Changes to a nanobody against an EthD domain-containing protein

The target is an EthD domain-containing protein with the sequence: MPITLQVIYPASADASFDYDYYLDSHLPLVQEHWGEMIEGVEVAKGLASGPDVPPAYLVITTITFPDMETLDKAMGEAGGVIVDDVPNFTNVRPQILIGELIHG

The starting nanobody has the sequence: EVQLVESGGGLVQPGGSLRLSCAASGFDFSLYPMSWVRQAPGKGLEWIGRIGILGSTDYNPSLKSLVTISRDNSKNTLYLQMNSLRAEDTATYYCARVRYYDDDLLGGIDIWGQGTTVTVSS

Predicted complex (target, then binder):
Amino acid sequence: MPITLQVIYPASADASFDYDYYLDSHLPLVQEHWGEMIEGVEVAKGLASGPDVPPAYLVITTITFPDMETLDKAMGEAGGVIVDDVPNFTNVRPQILIGELIHG
Amino acid sequence: EVQLVESGGGLVQPGGSLRLSCAASGFDFSLYPMSWVRQAPGKGLEWIGRIGILGSTDYNPSLKSLVTISRDNSKNTLYLQMNSLRAEDTATYYCARVRYYDDDLLGGIDIWGQGTTVTVSS
């Protein structure tokens, strides 16, 4: 049963996000450590939260793992390495949602 | 800025129990595995165990029956429960942040607390 790790970067007046670093350095770091364990990575850049409403979130990344055991292993093996890189592309504290893929 | 501060150490009689706490600050505690390590006087570091971000635990087999590691992410606090303490459990106990799991169980630790001393004496 697939498990999702969603990393959610909220928008705010003072938030900054370096999209080039994220795509060119951070995601390759994730792939380097977790690539053998993950089934996919999807990155969405926020466009809007409604008509004329700025996005509530800058970026939502969804990483799919085959099961909870694999997610736990990934976090133990390199979670800290990946989290330590976050200040290199954003001043936002990410929010985490661990979910079960119930349709898809 | 990043700090781990242990507490709860002290003098305890053989057969007694003790709960150590570790307060974490300066980083997002909920995103890091954590570990307890001890050092008896005149000896090297001995890994006690670790706890993942989802609460899974892995223990030194020689200590597994004596210890329980838990965490409360809402309080940024790591705990070590020790039971049936013996004189050989006299040591300084360290809280540690795990950056990655290593085959050398201590190799992935990047932040250490100052330690709290436990003395088991009759």

All structures, and all effects of a change on binding, are computed rather than measured.

The first variant changes leucine 54 to valine in the binder's CDR2 loop (numbering runs sequentially along each chain). The starting design has no reliable placement on the target, so the partners of Leu54 are unknown. The change yields a binder predicted to be equivalent to the start. The shorter side chain does not settle the placement, and leucine stays.

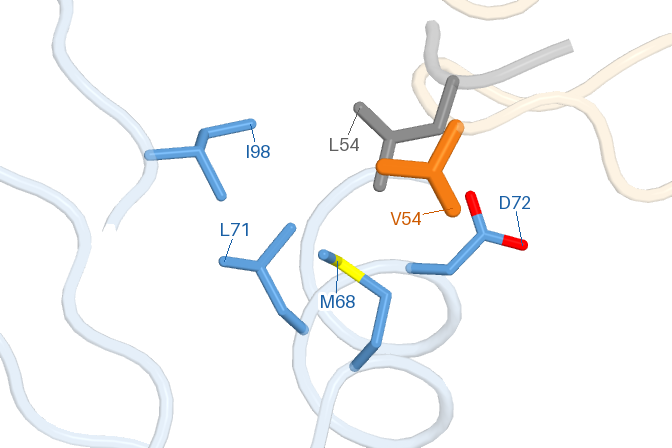
Leucine 54 to valine, with the old side chain in gray, the new one in orange and target residues Met68, Leu71, Asp72 and Ile98 in blue. Each close-up shows one of several predicted models, with close polar atoms joined by dashes; a bond that most other predictions lack is treated as absent in the text.

The next variant changes aspartate 28 to phenylalanine in CDR1 and arginine 99 to tyrosine in CDR3, replacing two charges of unknown role with aromatic rings. Judged against the start, its predicted hold is neither firmer nor looser. The complex remains uncertain, and neither change is kept.

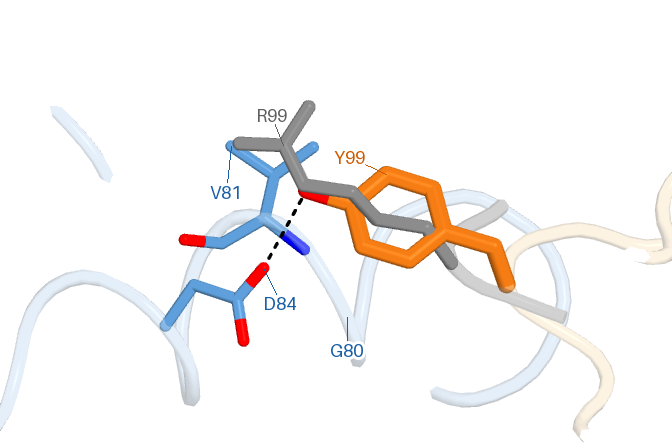
Arginine 99 to tyrosine, with target residues Gly80, Val81 and Asp84.

Changing arginine 97 to tyrosine removes a positive charge from CDR3, again with no known partner. Its computed effect is to weaken binding. No dependable contacts are available to explain the loss, and arginine stays.

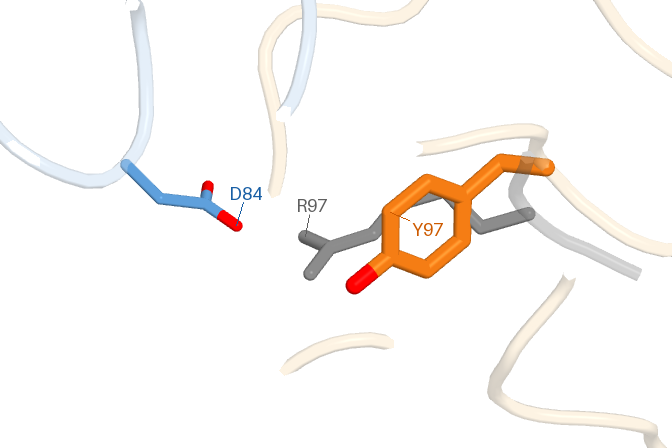
Arginine 97 to tyrosine, with target residue Asp84.

Arginine 99 to asparagine puts a short, neutral amide in place of a long, charged CDR3 side chain. Applied to the start, it yields a binder predicted to be looser and is dropped. Reach or charge may matter here, but the model is too uncertain to say.

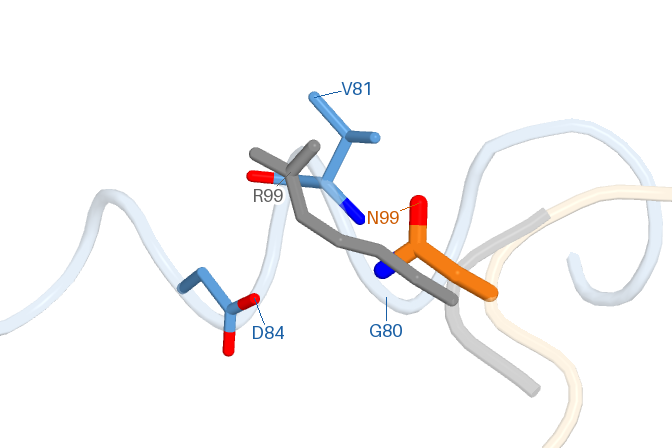
Arginine 99 to asparagine, with target residues Gly80, Val81 and Asp84.

Glycine 52 to lysine adds a long, charged side chain to a CDR2 position that has none. The modelled hold is looser than that of the start, so glycine stays. Crowding is a possible cause, though there is no settled structure to show it.

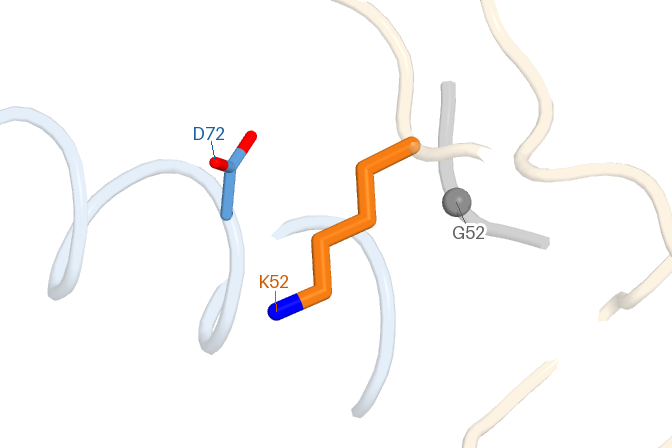
Glycine 52 to lysine, with target residue Asp72.

Serine 56 to asparagine exchanges a hydroxyl for a larger polar group in CDR2. The change is expected to weaken binding and is set aside. With the binder's position still unresolved, the cause is unknown.

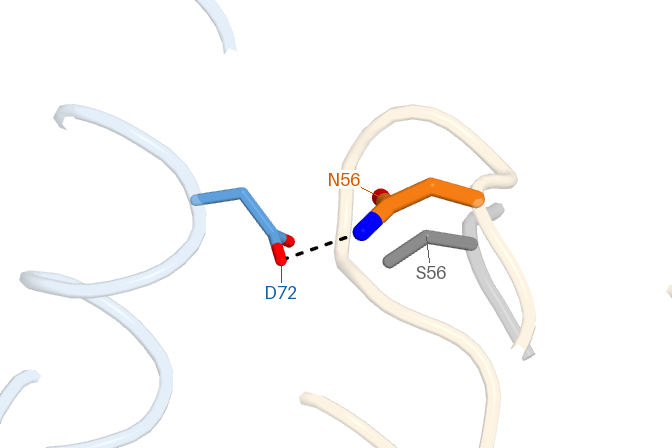
Serine 56 to asparagine, with target residue Asp72.

Tyrosine 100 to asparagine takes an aromatic ring out of CDR3. It yields a binder computed to be about as tight as the start, and no more clearly placed. Tyrosine is retained.

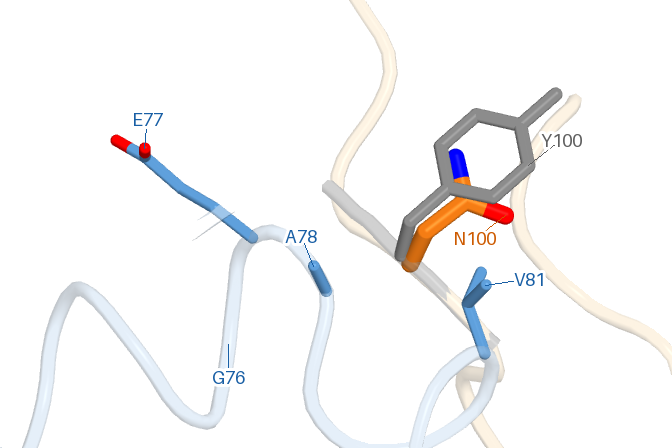
Tyrosine 100 to asparagine, with target residues Gly76, Glu77, Ala78 and Val81.

Tyrosine 101 to proline replaces the neighboring ring in CDR3. Against the start, the predicted hold is looser, and the change is dropped. Proline restricts the backbone and lacks an amide hydrogen to donate, either of which could matter, although no contacts can be assigned.

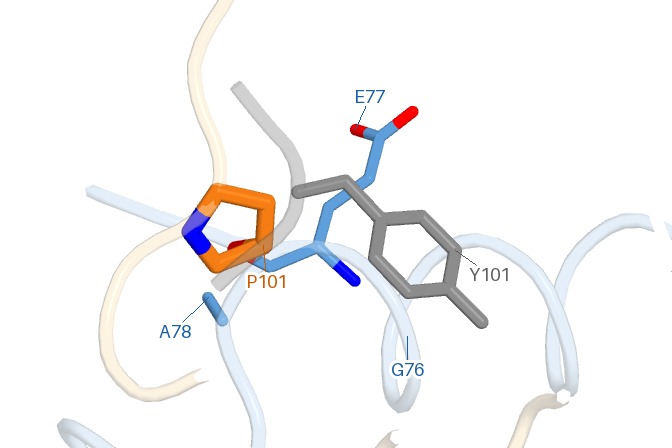
Tyrosine 101 to proline, with target residues Gly76, Glu77 and Ala78.

Tyrosine 100 to arginine adds a positive charge beside the binder's Arg99. Its predicted effect is to weaken binding, so tyrosine stays. The modelled arrangement is too doubtful to supply a reason.

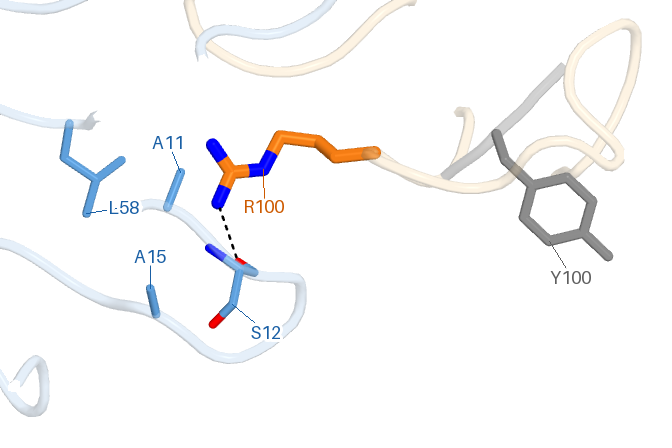
Tyrosine 100 to arginine, with the old binder laid onto the new pose and target residues Ala11, Ser12, Ala15 and Leu58 drawn.

Leucine 54 to glutamine makes a hydrophobic CDR2 side chain polar. It yields a looser binder in the prediction and is discarded. The contacts remain undefined, but the tolerance of valine suggests that this position prefers a nonpolar residue.

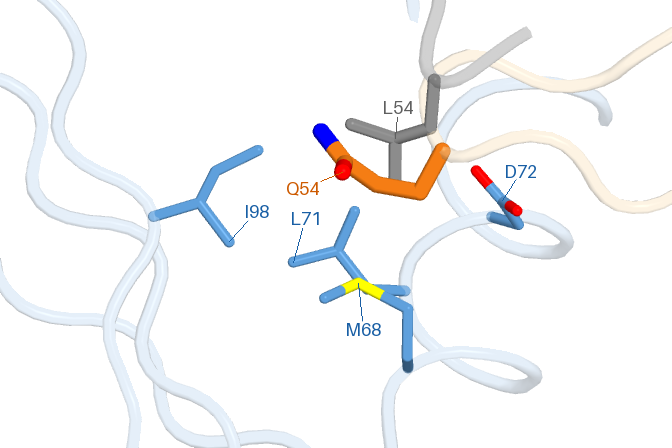
Leucine 54 to glutamine, with target residues Met68, Leu71, Asp72 and Ile98.

Serine 56 to tyrosine places a large ring in CDR2, where the serine has no established partner. Judged against the start, the predicted hold is firmer, and this variant becomes the best design so far. The binder now has a credible placement, with Tyr56 lying against Met68, Glu69 and Asp72 on a target helix. Since asparagine is unfavorable here, the gain probably comes from the broad packing surface of the ring.

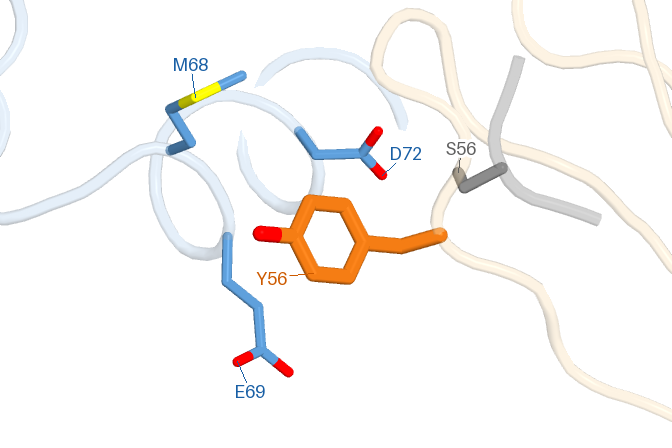
Serine 56 to tyrosine, with target residues Met68, Glu69 and Asp72.

Tyrosine 32 to alanine removes a CDR1 ring that rests on the target's Gly80. The change leaves predicted binding about as it is and is not kept. Ala32 makes no lasting contact. The binder's Leu31 also loses target Ile96, and its Arg99 loses a backbone hydrogen bond to Gly80 and contact with Val81. A new hydrogen bond from the backbone of Tyr56 to target Asp72 may partly compensate.

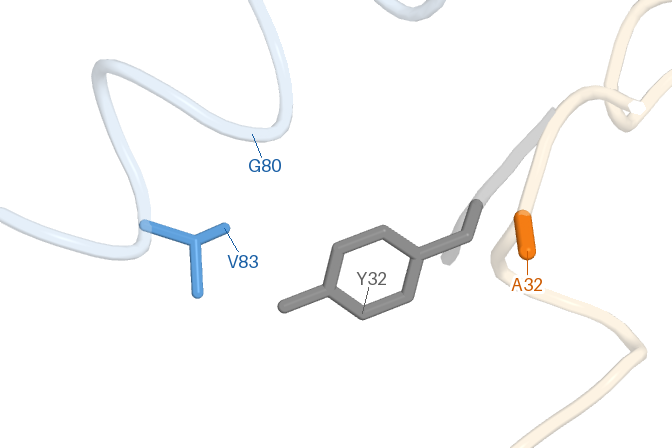
Tyrosine 32 to alanine, with target residues Gly80 and Val83.

Serine 30 to glutamate adds a negative charge at a CDR1 position with no consistent target contact. It yields a binder predicted to be tighter than the best design so far and is carried forward. Glu30 only grazes the target's Arg93, while the binder's Asp28 now packs against that arginine. Attraction between opposite charges plausibly draws this part of the loop toward the target.

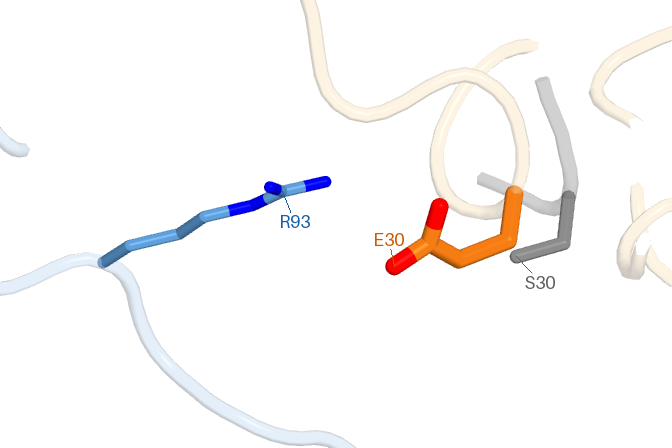
Serine 30 to glutamate, with target residue Arg93.

Aspartate 28 to tyrosine and proline 33 to histidine are made together in CDR1. Asp28 packs and forms a salt bridge with target Arg93, and Pro33 rests on target Gly76. Against the best design so far, the computed hold is firmer, and both changes are kept.

Tyr28 covers the target's Arg93 and Pro94. His33 lies against target Asp72, Met75 and Gly76 and hydrogen bonds to the backbone of Asp72 and Gly76. Elsewhere, the binder's Arg97 gains a salt bridge to Asp84, while its Ile53 and Leu54 lose backbone hydrogen bonds to Asp72, and Leu54 no longer packs there. Wider packing may outweigh the lost bonds, but the variant does not separate the two changes.

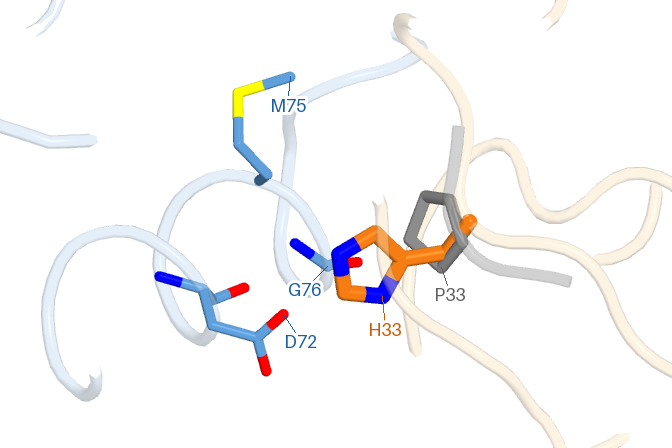
Proline 33 to histidine, with target residues Asp72, Met75 and Gly76.

Leucine 31 to tyrosine enlarges a CDR1 residue that sits against the target's Val83 and Ile96. Its predicted effect is to weaken binding, and leucine stays. Tyr31 keeps both partners and adds packing on target Pro94 and a hydrogen bond to its backbone, so the contacts do not explain the loss. The rigid, polar-tipped ring may fit this hydrophobic patch less comfortably.

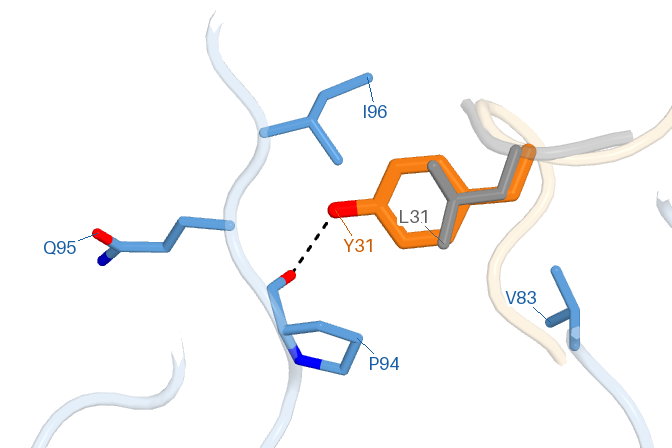
Leucine 31 to tyrosine, with target residues Val83, Pro94, Gln95 and Ile96.

Tyrosine 101 to glycine removes a CDR3 side chain that lies on target Gly76 and Glu77, at a position whose backbone hydrogen bonds to that of Gly76. The change yields a binder predicted to be tighter and is carried forward. Gly101 pairs with the backbone of both Gly76 and Glu77, although the binder's His33 loses its hydrogen bonds and its Arg99 stops packing on Asp84. Glycine probably lets the main chains approach more easily, a reading that also fits the earlier result with proline.

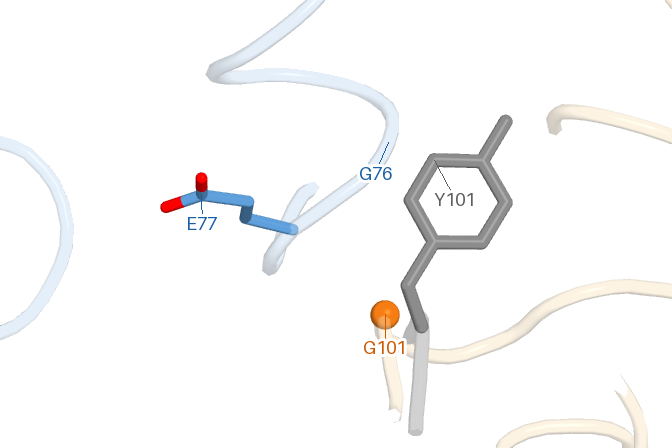
Tyrosine 101 to glycine, with target residues Gly76 and Glu77.

Histidine 33 to glutamine replaces the CDR1 ring that touches target Asp72, Met75 and Gly76. The predicted hold is neither firmer nor looser than that of the best design so far, and histidine stays. Gln33 merely brushes Gly76, which suggests that the ring's packing contributes little at this stage.

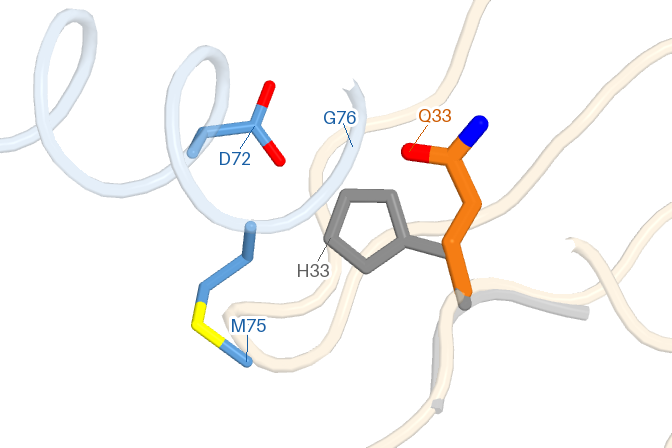
Histidine 33 to glutamine, with target residues Asp72, Met75 and Gly76.

Leucine 54 to histidine in CDR2 is combined with aspartate 110 to serine in CDR3. Leu54 nestles among target Met68, Leu71, Asp72 and Ile98, while Asp110 lies near the like charge of target Asp84. Together the changes greatly weaken predicted binding, and both are dropped.

His54 keeps Met68 and Asp72, hydrogen bonding to the latter, but loses Leu71 and Ile98. Ser110 has no stable partner. The binder's His33 trades packing on Asp72 and Gly76 for hydrogen bonds to Asp72, its Ile53 reaches Leu71, and its Tyr56 loses Glu69. Lost hydrophobic packing at position 54 would agree with the valine and glutamine results, but the change at 110 may share the responsibility.

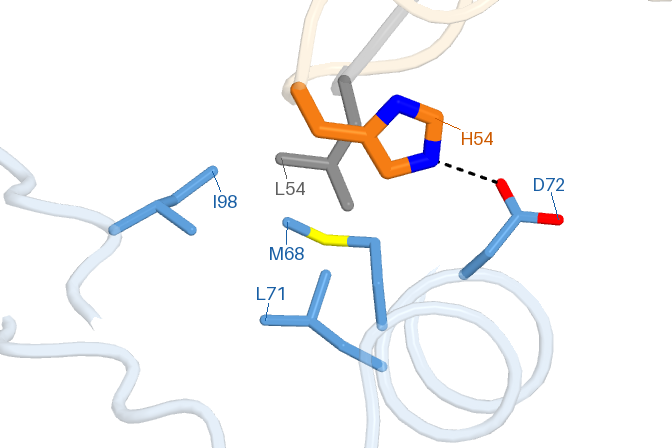
Leucine 54 to histidine, with target residues Met68, Leu71, Asp72 and Ile98.

Glycine 101 to leucine adds a side chain where the CDR3 backbone pairs with target Gly76 and Glu77. It yields a binder predicted to be looser, so glycine stays. Leu101 keeps those hydrogen bonds and packs against Glu77. The binder's His33 regains a bond to the Gly76 backbone, and its Tyr56 shifts from Glu69 to Met68. These contacts show no obvious penalty, but the results with tyrosine, proline and leucine together suggest a preference for glycine's small size or flexibility.

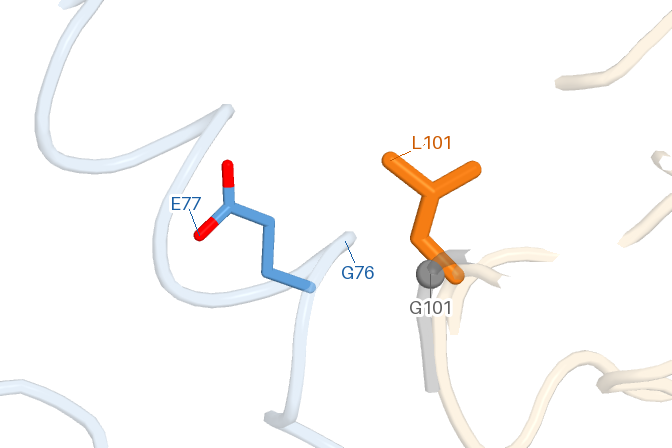
Glycine 101 to leucine, with target residues Gly76 and Glu77.

The best design overall carries aspartate 28 to tyrosine, serine 30 to glutamate, proline 33 to histidine, serine 56 to tyrosine and tyrosine 101 to glycine. It is predicted to bind far better than the start, through a confidently modelled interface.

Its sequence is: EVQLVESGGGLVQPGGSLRLSCAASGFYFELYHMSWVRQAPGKGLEWIGRIGILGYTDYNPSLKSLVTISRDNSKNTLYLQMNSLRAEDTATYYCARVRYGDDDLLGGIDIWGQGTTVTVSS

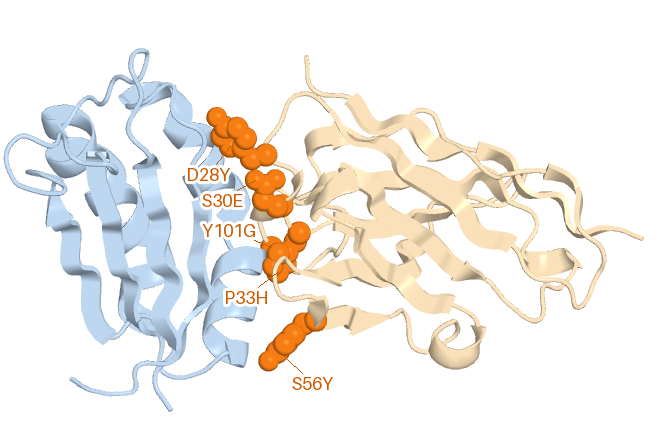
The whole final complex, with the target in pale blue, the binder in pale orange and the side chains that differ from the start as orange spheres.

Against this target, the predictions favor aliphatic side chains on the hydrophobic patches, with binder Leu54 against Met68, Leu71 and Ile98, and binder Leu31 against Val83 and Ile96. They favor an aromatic ring at binder position 56, over the helix bearing Glu69 and Asp72, and glycine at 101, where the two backbones pair. The binder's Tyr28, on Arg93 and Pro94, is favored jointly with His33, although glutamine serves about as well at 33.

Complementary charges complete the modelled interface: binder Glu30 pairs with target Arg93, binder Arg50 with Asp72, and binder Arg97 and Arg99 with Asp84. The predictions disfavor tyrosine at 97, asparagine at 56 or 99, polar residues at 54, tyrosine at 31, lysine at 52, arginine at 100, and bulky or rigid residues at 101. At positions 31 and 101, they prefer the smaller residue even though a larger one touches more of the target.